Student: The target is an archaeal HicA family toxin from a type II toxin-antitoxin system.

Target sequence: MMKLPVISGKEMAKFLAGLGFMQIGQRGSHVIFLKEIAGRRCKPVVPLHSELAPGTLLSIIKQAGMTRKEFMELYYKR

Starting nanobody sequence: EVQLVESGGGLVQPGGSLTLSCAASGSNFGNYDMAWYRQAPGKKRELVAEIVPFGRAVYMDSVKGRFTISRDNAKNSVYLQMNSLRAEDTAVYYCAAIRGYGLGTKTYHWGQGTLVTVSS

Folding the sequences together gives this model.
């Protein structure tokens, strides 16, 4: 089983922007994105920490409308 | 700026199969939602299938179970596998690359289309 990457909030935000998520706001050190996927509004919230905890990264992935597998396949095929 | 070239159209009998391909050139292919639209003579262009960068797809009801959209981001390509073709599937099929700018705003880039004719 492949491990989740260790990445910063900035790197995750750039990753989401690269997938067409639009930043729609910011609440403190958290940026809020939006993308409509198959009729569903996905609103991931990304803390701009220097390193995202694995549970936080998984939460962001889920909020973005991805499974862990979909994220891993896209991230590691880069 | 992305440029799209469709291929794979042709004449096929009802019940037959075709694979449409769309090759993208230019930057940022992995950023785009990709889609196939079709336009039959005298009809409005309609969405057939759409696929996001991570592979989640949606289909119009009349093609569910018969058509499969897929993408290969390494080859900058998107495909439409069409099975169990019917006469009503006859149309010019267009590849589209779709990008959102701001809330509710989308920009579409279109190919020139490939003709699919389903006839005896």
């Amino acid at each position: 089983m492949m491990k989740l990457p260790v990445i910063s909030g900035k790197e995750m935000a750039k990753f989401l922007a690269g997938l067409g998520f639009m930043q729609i706001g910011q609440r403190g050190s958290h940026v809020i994105f939006l993308k409509e996927i198959a009729g569903r509004r996905c609103k991931p919230v990304v803390p701009l920490h220097s390193e995202l905890a694995p549970g936080t990264l998984l939460s962001i992935i889920k909020q973005a409308g991805m499974t862990r597998k979909e994220f891993m396949e896209l991230y590691y095929k880069r | 700026e992305v440029q799209l070239v469709e291929s794979g159209g042709g004449l096929v009998q009802p019940g037959g199969s075709l694979t449409l391909s769309c090759a993208a050139s230019g930057s940022n292919f992995g950023n785009y939602d990709m889609a196939w639209y079709r336009q039959a003579p005298g009809k409005k262009r309609e969405l057939v299938a759409e696929i996001v960068p991570f592979g989640r797809a949606v289909y119009m009801d009349s093609v569910k179970g018969r058509f499969t959209i897929s993408r290969d981001n390494a080859k900058n390509s998107v495909y439409l596998q069409m099975n169990s073709l019917r006469a009503e599937d006859t149309a010019v099929y267009y590849c589209a690359a779709i990008r959102g700018y701001g809330l509710g705003t989308k920009t579409y880039h279109w190919g020139q289309g490939t003709l699919v004719t389903v006839s005896s």

Tutor: All structures and effects here are computed predictions, not measurements, and real binding may differ.

Student: Numbering sequentially along each chain, the binder's P53 in CDR2 rests against target L19, and its Y101 in CDR3 grazes target M22. How would P53Y with Y101V change engagement?

Tutor: It weakens predicted engagement, so the starting design remains the parent. The mutant has no reliable placement on the target, and neither mutation can be blamed alone.

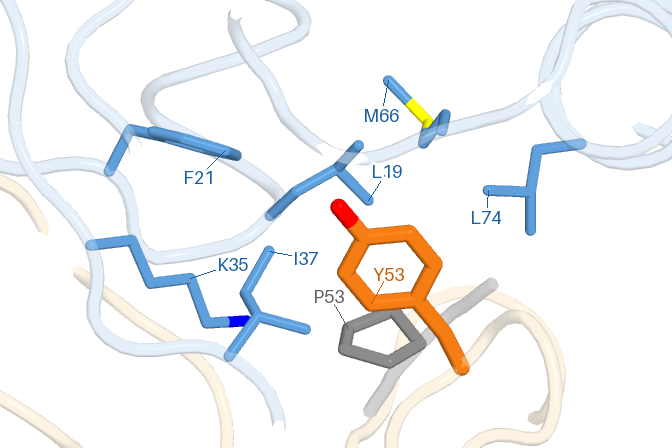
P53Y near target L19, K35 and L74, with the old side chain gray, the new one orange and target residues blue. These views use one predicted model apiece and draw its polar contacts as dashes; the text goes by what most predictions agree on, which may be fewer bonds.

Student: G30 in CDR1 brushes target G18 and L19, while G100 in CDR3 has no steady contact. What affinity change is expected for G30I with G100A?

Tutor: A large predicted increase, and this mutant becomes the parent. I30 packs against target L74, A100 meets target G20, and binder V52 gains contact with target K35. Replacing glycines probably adds buried surface and steadies the loops, though each mutation's share is unknown.

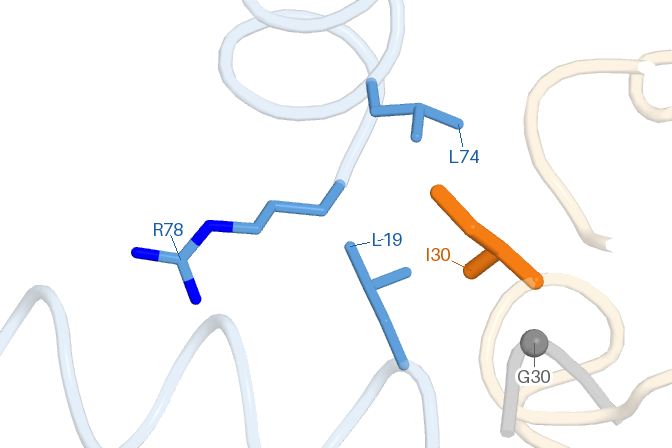
G30I beside target L19, L74 and R78.

Student: D33 in CDR1 forms a salt bridge with target K35, and G102 in CDR3 skims target M22 and Q23. With D33P and G102N, would binding remain the same?

Tutor: No, it is predicted to fall sharply, with no dependable bound arrangement. Proline cannot keep the charge pair and may strain the backbone, but G102N could also contribute.

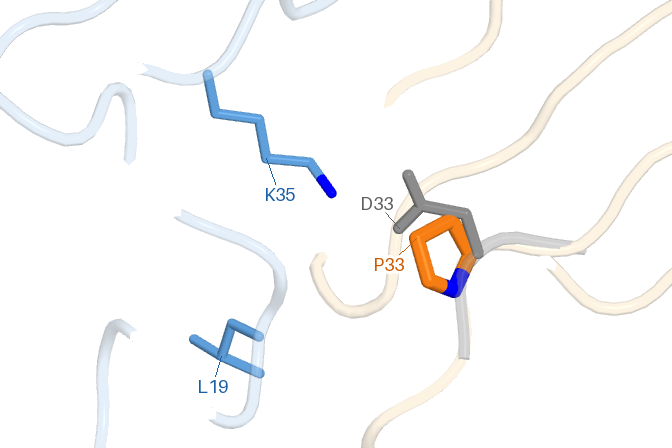
D33P overlaid on the parent's pose, near target L19 and K35.

Student: I30 touches target L74, and F54 in CDR2 nestles among target I37, G65, M66, E70 and L74. Is binding enhanced by I30L with F54I?

Tutor: No, modelled binding is greatly diminished. L30 still reaches L74, but I54 keeps only M66 and L74. Binder V52 and P53 also lose target K35 and L74, respectively. Isoleucine may fill this hydrophobic patch less fully than a ring, although its effect is not isolated.

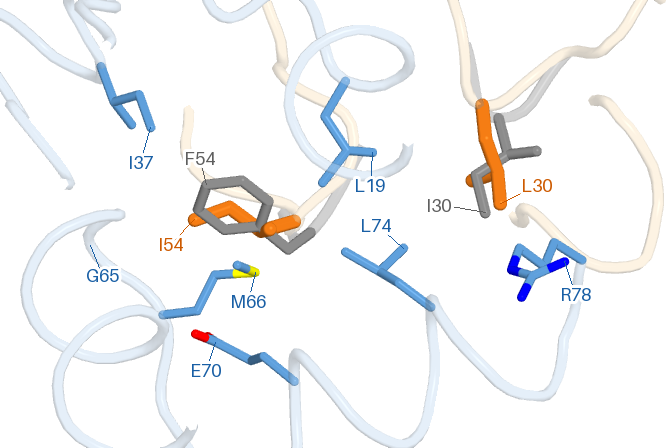
F54I and I30L among target I37, M66, E70 and L74.

Student: What is the expected effect of changing only that ring, with F54E?

Tutor: Much weaker predicted binding, and no convincing docked position. A carboxylate likely suits neither the target's nonpolar I37, M66 and L74 nor its acidic E70.

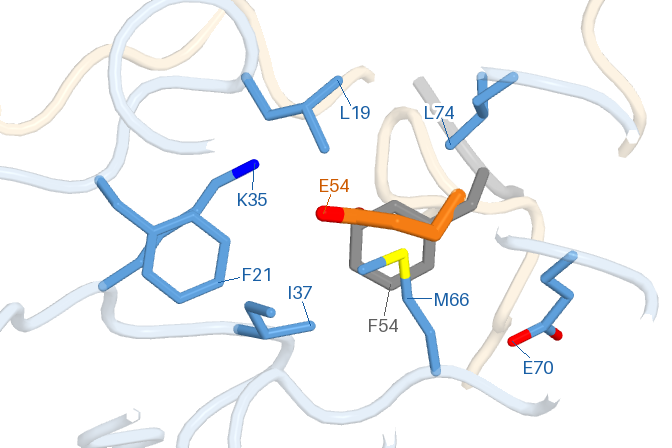
F54E near target I37, M66, E70 and L74.

Student: How would D33S, at the partner of target K35, change engagement?

Tutor: It greatly weakens predicted engagement and leaves the placement uncertain. Serine is short and neutral, so this single mutation suggests that the salt bridge matters.

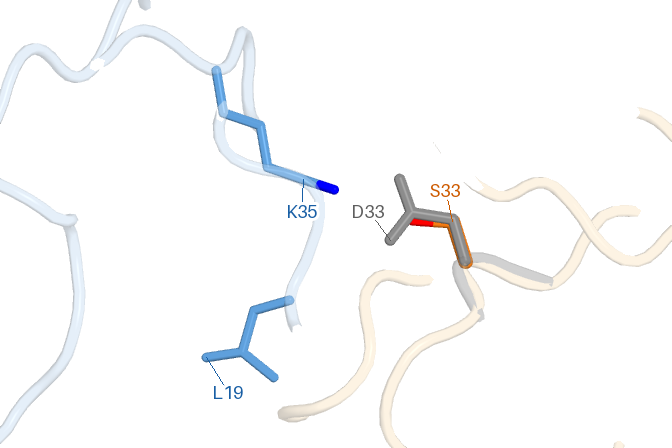
D33S overlaid on the parent's pose, near target L19 and K35.

Student: L103 in CDR3 only grazes target M22. What affinity change is expected for L103S?

Tutor: A predicted increase, so L103S joins the parent. Serine grazes M22 too, and binder V52 loses its contact with target K35. These contacts do not explain the gain.

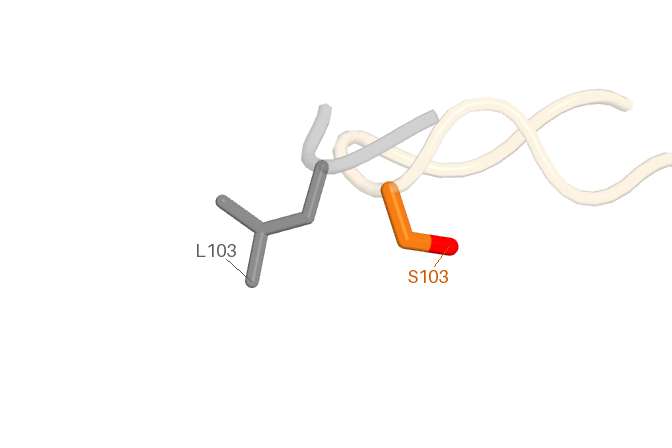
L103S, with no target residue close enough to draw.

Student: In this parent, F54 contacts target I37, M66, E70 and L74. If F54Y were the only difference, would binding hold steady?

Tutor: No, it is predicted to drop steeply. Tyrosine keeps those contacts and adds a hydrogen bond to the backbone of target A64. However, binder N31 and R56 lose their bonds to the target backbone at G18 and G65. Accommodating the hydroxyl may shift the binder enough to spoil them.

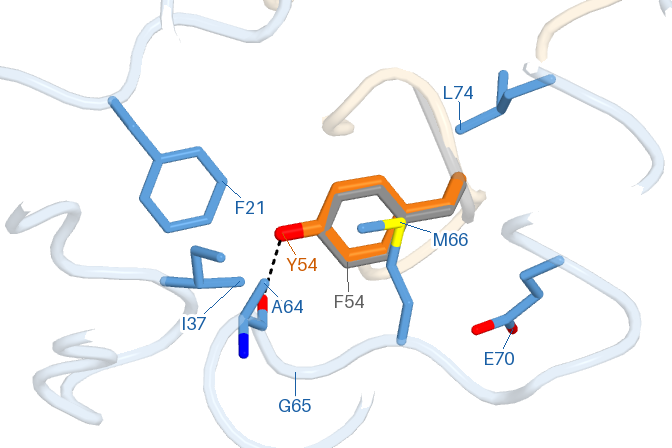
F54Y near target I37, A64, M66 and E70.

Student: R56 in CDR2 lies against target I37, hydrogen bonds to the backbone of target G65 and forms a salt bridge with target E70. Does R56I enhance binding?

Tutor: No, predicted binding is diminished. Isoleucine keeps only the I37 contact. The lost polar interactions may matter in this parent, or a wholly nonpolar side chain may suit the site poorly.

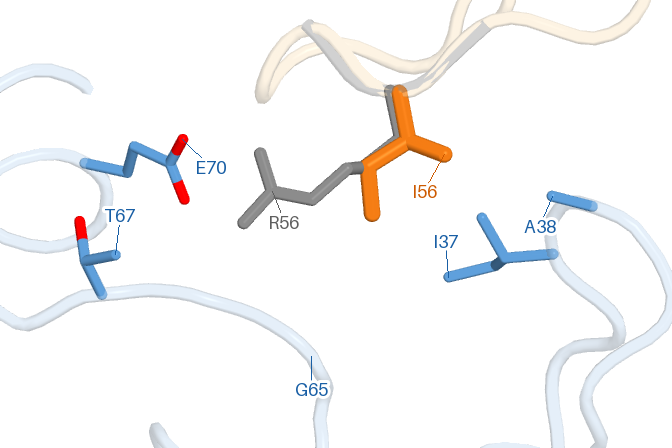
R56I beside target I37, G65 and E70.

Student: P53 now sits against target L19 and L74. What should P53D do?

Tutor: It is expected to diminish binding severely, and no trustworthy pose emerges. Burying a charge against two leucines is probably costly, and the loop may also need proline's rigidity.

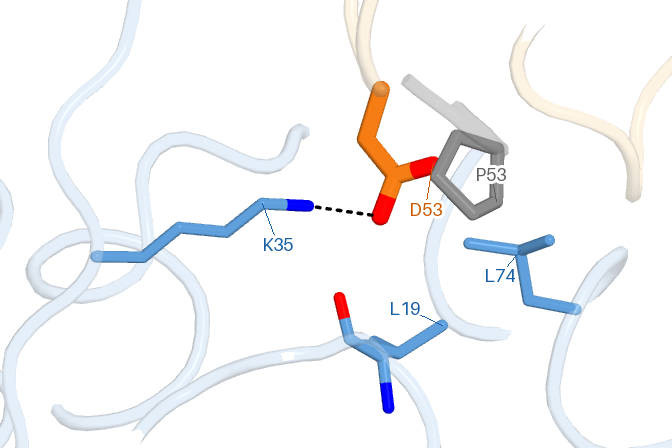
P53D near target L19, K35 and L74.

Student: How would P53K with R56K change engagement, at those same leucines and at target I37, G65 and E70?

Tutor: It weakens modelled engagement greatly, with no reliable placement. Lysine preserves the charge at 56 but introduces one at 53, making P53K the likelier cause, though this pair cannot establish that.

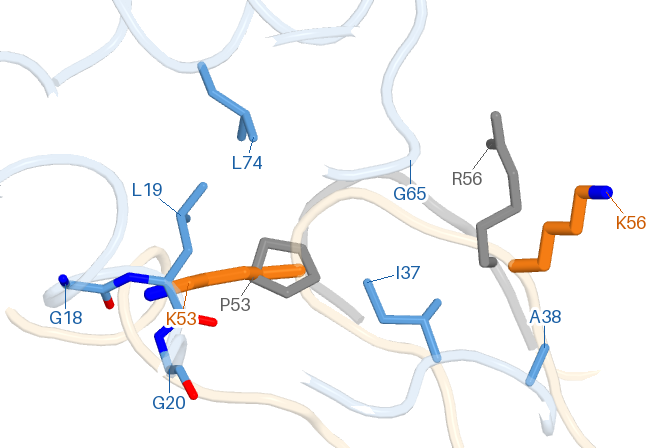
P53K and R56K overlaid on the parent's pose, near target L19, I37, G65 and L74.

Student: What affinity change is expected for R56N, replacing the arginine paired with target E70?

Tutor: A large predicted decrease, without a settled pose. Asparagine may be too short for arginine's polar contacts while also packing poorly against target I37.

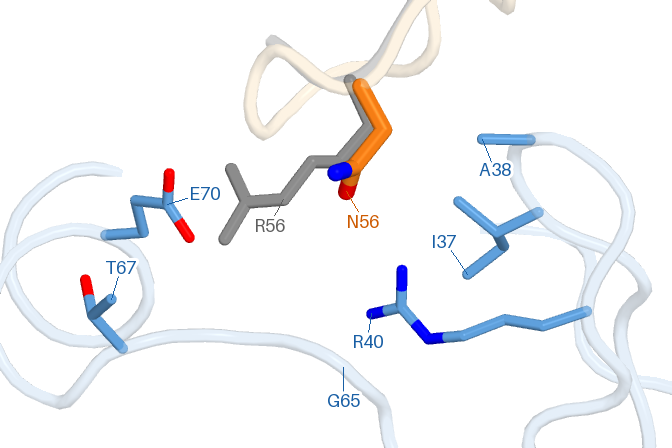
R56N near target I37, R40, G65 and E70.

Student: I30 leans on target L74 and R78. Would binding stay the same with I30D?

Tutor: No, it would decrease in the model. D30 instead forms a salt bridge with target K77, which also bonds to the backbone of binder N73, while binder N31 loses its bond to target G18. The new polar contacts apparently do not repay that loss and the missing hydrophobic packing.

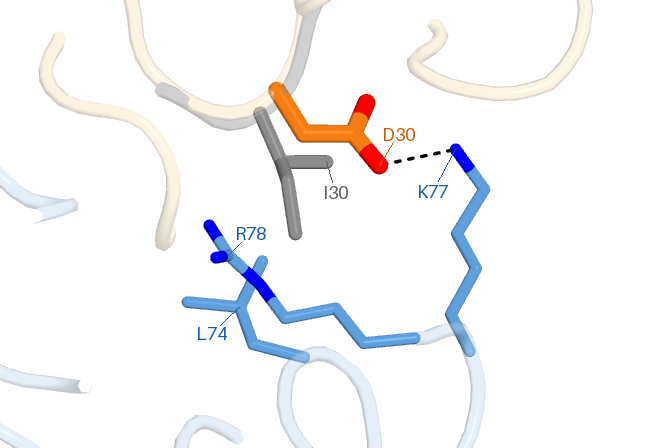
I30D beside target L74, K77 and R78.

Student: R56 still engages target I37, G65 and E70, while A100 only brushes target A17 and G20. Is binding enhanced by R56K with A100T?

Tutor: Yes, predicted binding is enhanced, and both mutations enter the parent. K56 keeps all three interactions, and T100 packs against G20. Binder G102 gains a backbone-to-backbone hydrogen bond with target Q23, and V52 regains target K35. Threonine may seat CDR3 better, but the credit cannot be divided. Lysine being acceptable here also strengthens the suspicion against P53K.

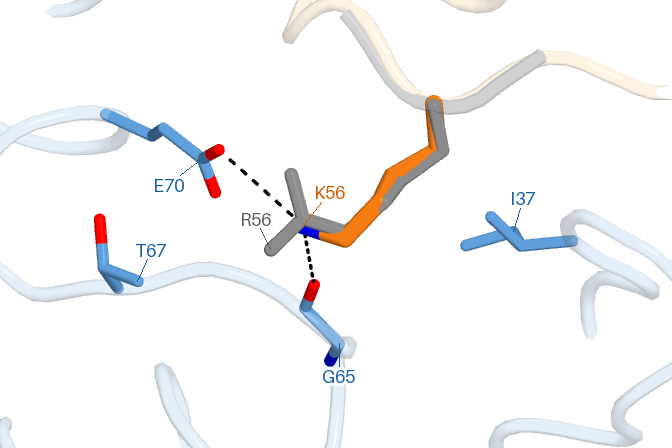
R56K near target I37, G65, T67 and E70.

Student: Given those contacts with target G20 and Q23, what is the expected effect of T100N with G102W?

Tutor: Weaker predicted binding. N100 still meets G20, and W102 spreads over target A17, Q23 and F33. But the backbone bond to Q23 disappears, as do K56's bond to target G65 and V52's contact with target K35. The bulky ring may displace the binder, though T100N could share responsibility.

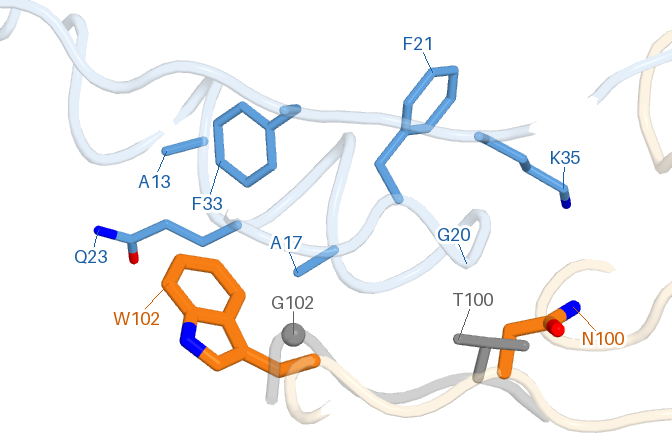
G102W and T100N near target A17, G20, Q23 and F33.

Student: K56 contacts target I37, G65 and E70. How would K56T change engagement?

Tutor: Predicted engagement is about unchanged, and the parent keeps lysine. Threonine retains only the I37 contact, so the salt bridge and hydrogen bond seem dispensable here. The contacts do not explain why isoleucine fares worse in the earlier parent.

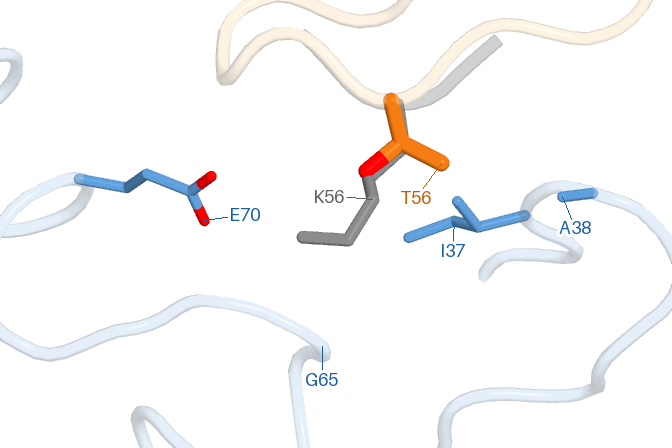
K56T beside target I37, A38, G65 and E70.

Student: V52 in CDR2 touches target K35 and I37, and P53 touches target L19 and L74. What affinity change is expected for V52T with P53I?

Tutor: A large predicted decrease, with no credible bound arrangement. Added polarity at 52 or an altered loop shape at 53 could each be responsible.

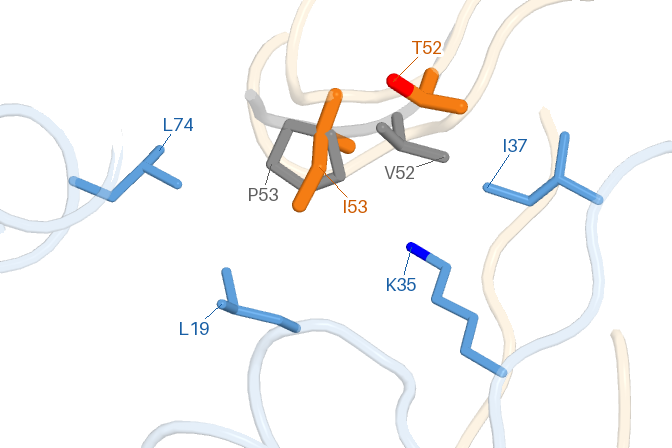
V52T and P53I near target L19, K35, I37 and L74.

Student: F54 still lies among target I37, M66, E70 and L74, and G104 in CDR3 skims target M22. With F54Y and G104A, would binding remain the same?

Tutor: No, it is predicted to fall sharply. Y54 again keeps its neighbours and bonds to target A64, and A104 packs against M22. Binder T100 trades packing on target G20 for a hydrogen bond, while V52 loses target K35 and G102 loses its bond to target Q23. Tyrosine is the likely cause, given its effect alone.

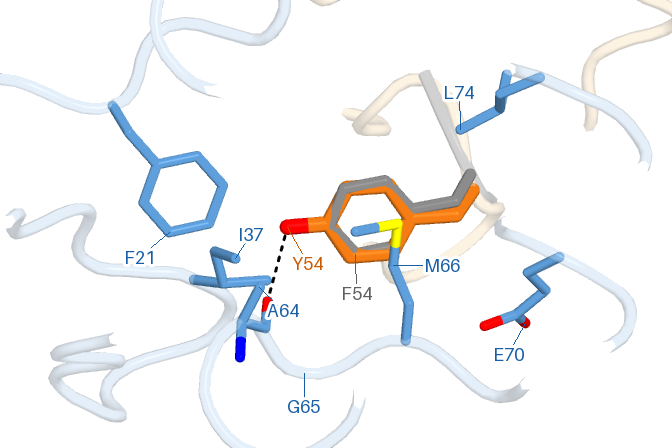
F54Y among target I37, A64, M66, E70 and L74.

Student: Which design ranks best overall?

Tutor: The one carrying G30I, R56K, G100T and L103S. Its interface is confidently modelled, and its predicted binding is far better than the starting design's.

Its sequence: EVQLVESGGGLVQPGGSLTLSCAASGSNFINYDMAWYRQAPGKKRELVAEIVPFGKAVYMDSVKGRFTISRDNAKNSVYLQMNSLRAEDTAVYYCAAIRTYGSGTKTYHWGQGTLVTVSS

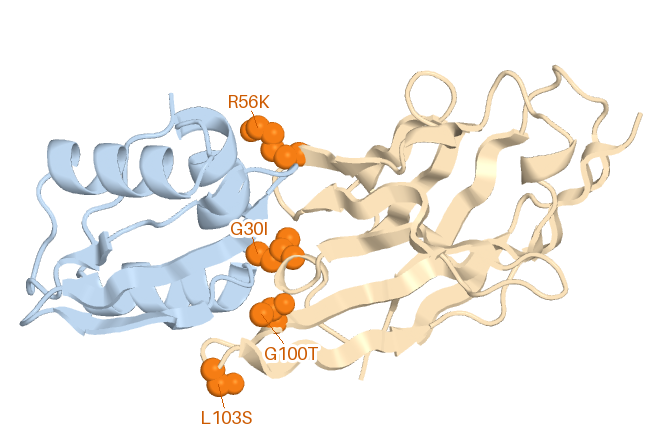
The whole final complex, with the target pale blue, the binder pale orange and side chains that differ from the start as orange spheres.

Student: What does this target want from a binder?

Tutor: The predictions favor a hydrophobic CDR2, with V52, P53 and F54 covering target L19, I37, M66 and L74. Position 56 packs on target I37 and accepts arginine, lysine or, in the best design, threonine.

In CDR1, they favor hydrophobic I30 against target L74, N31 bonded to the backbone of target G18, and acidic D33 paired with target K35. In CDR3, they favor modest side chains: T100 against target G20, G102 bonded to target Q23, and serine at 103.

They disfavor charge at 53, an acid at 30 or 54, tyrosine at 54, asparagine or isoleucine at 56, and losing D33. Added contacts tend not to improve predicted binding when they cost existing hydrogen bonds to the target's backbone.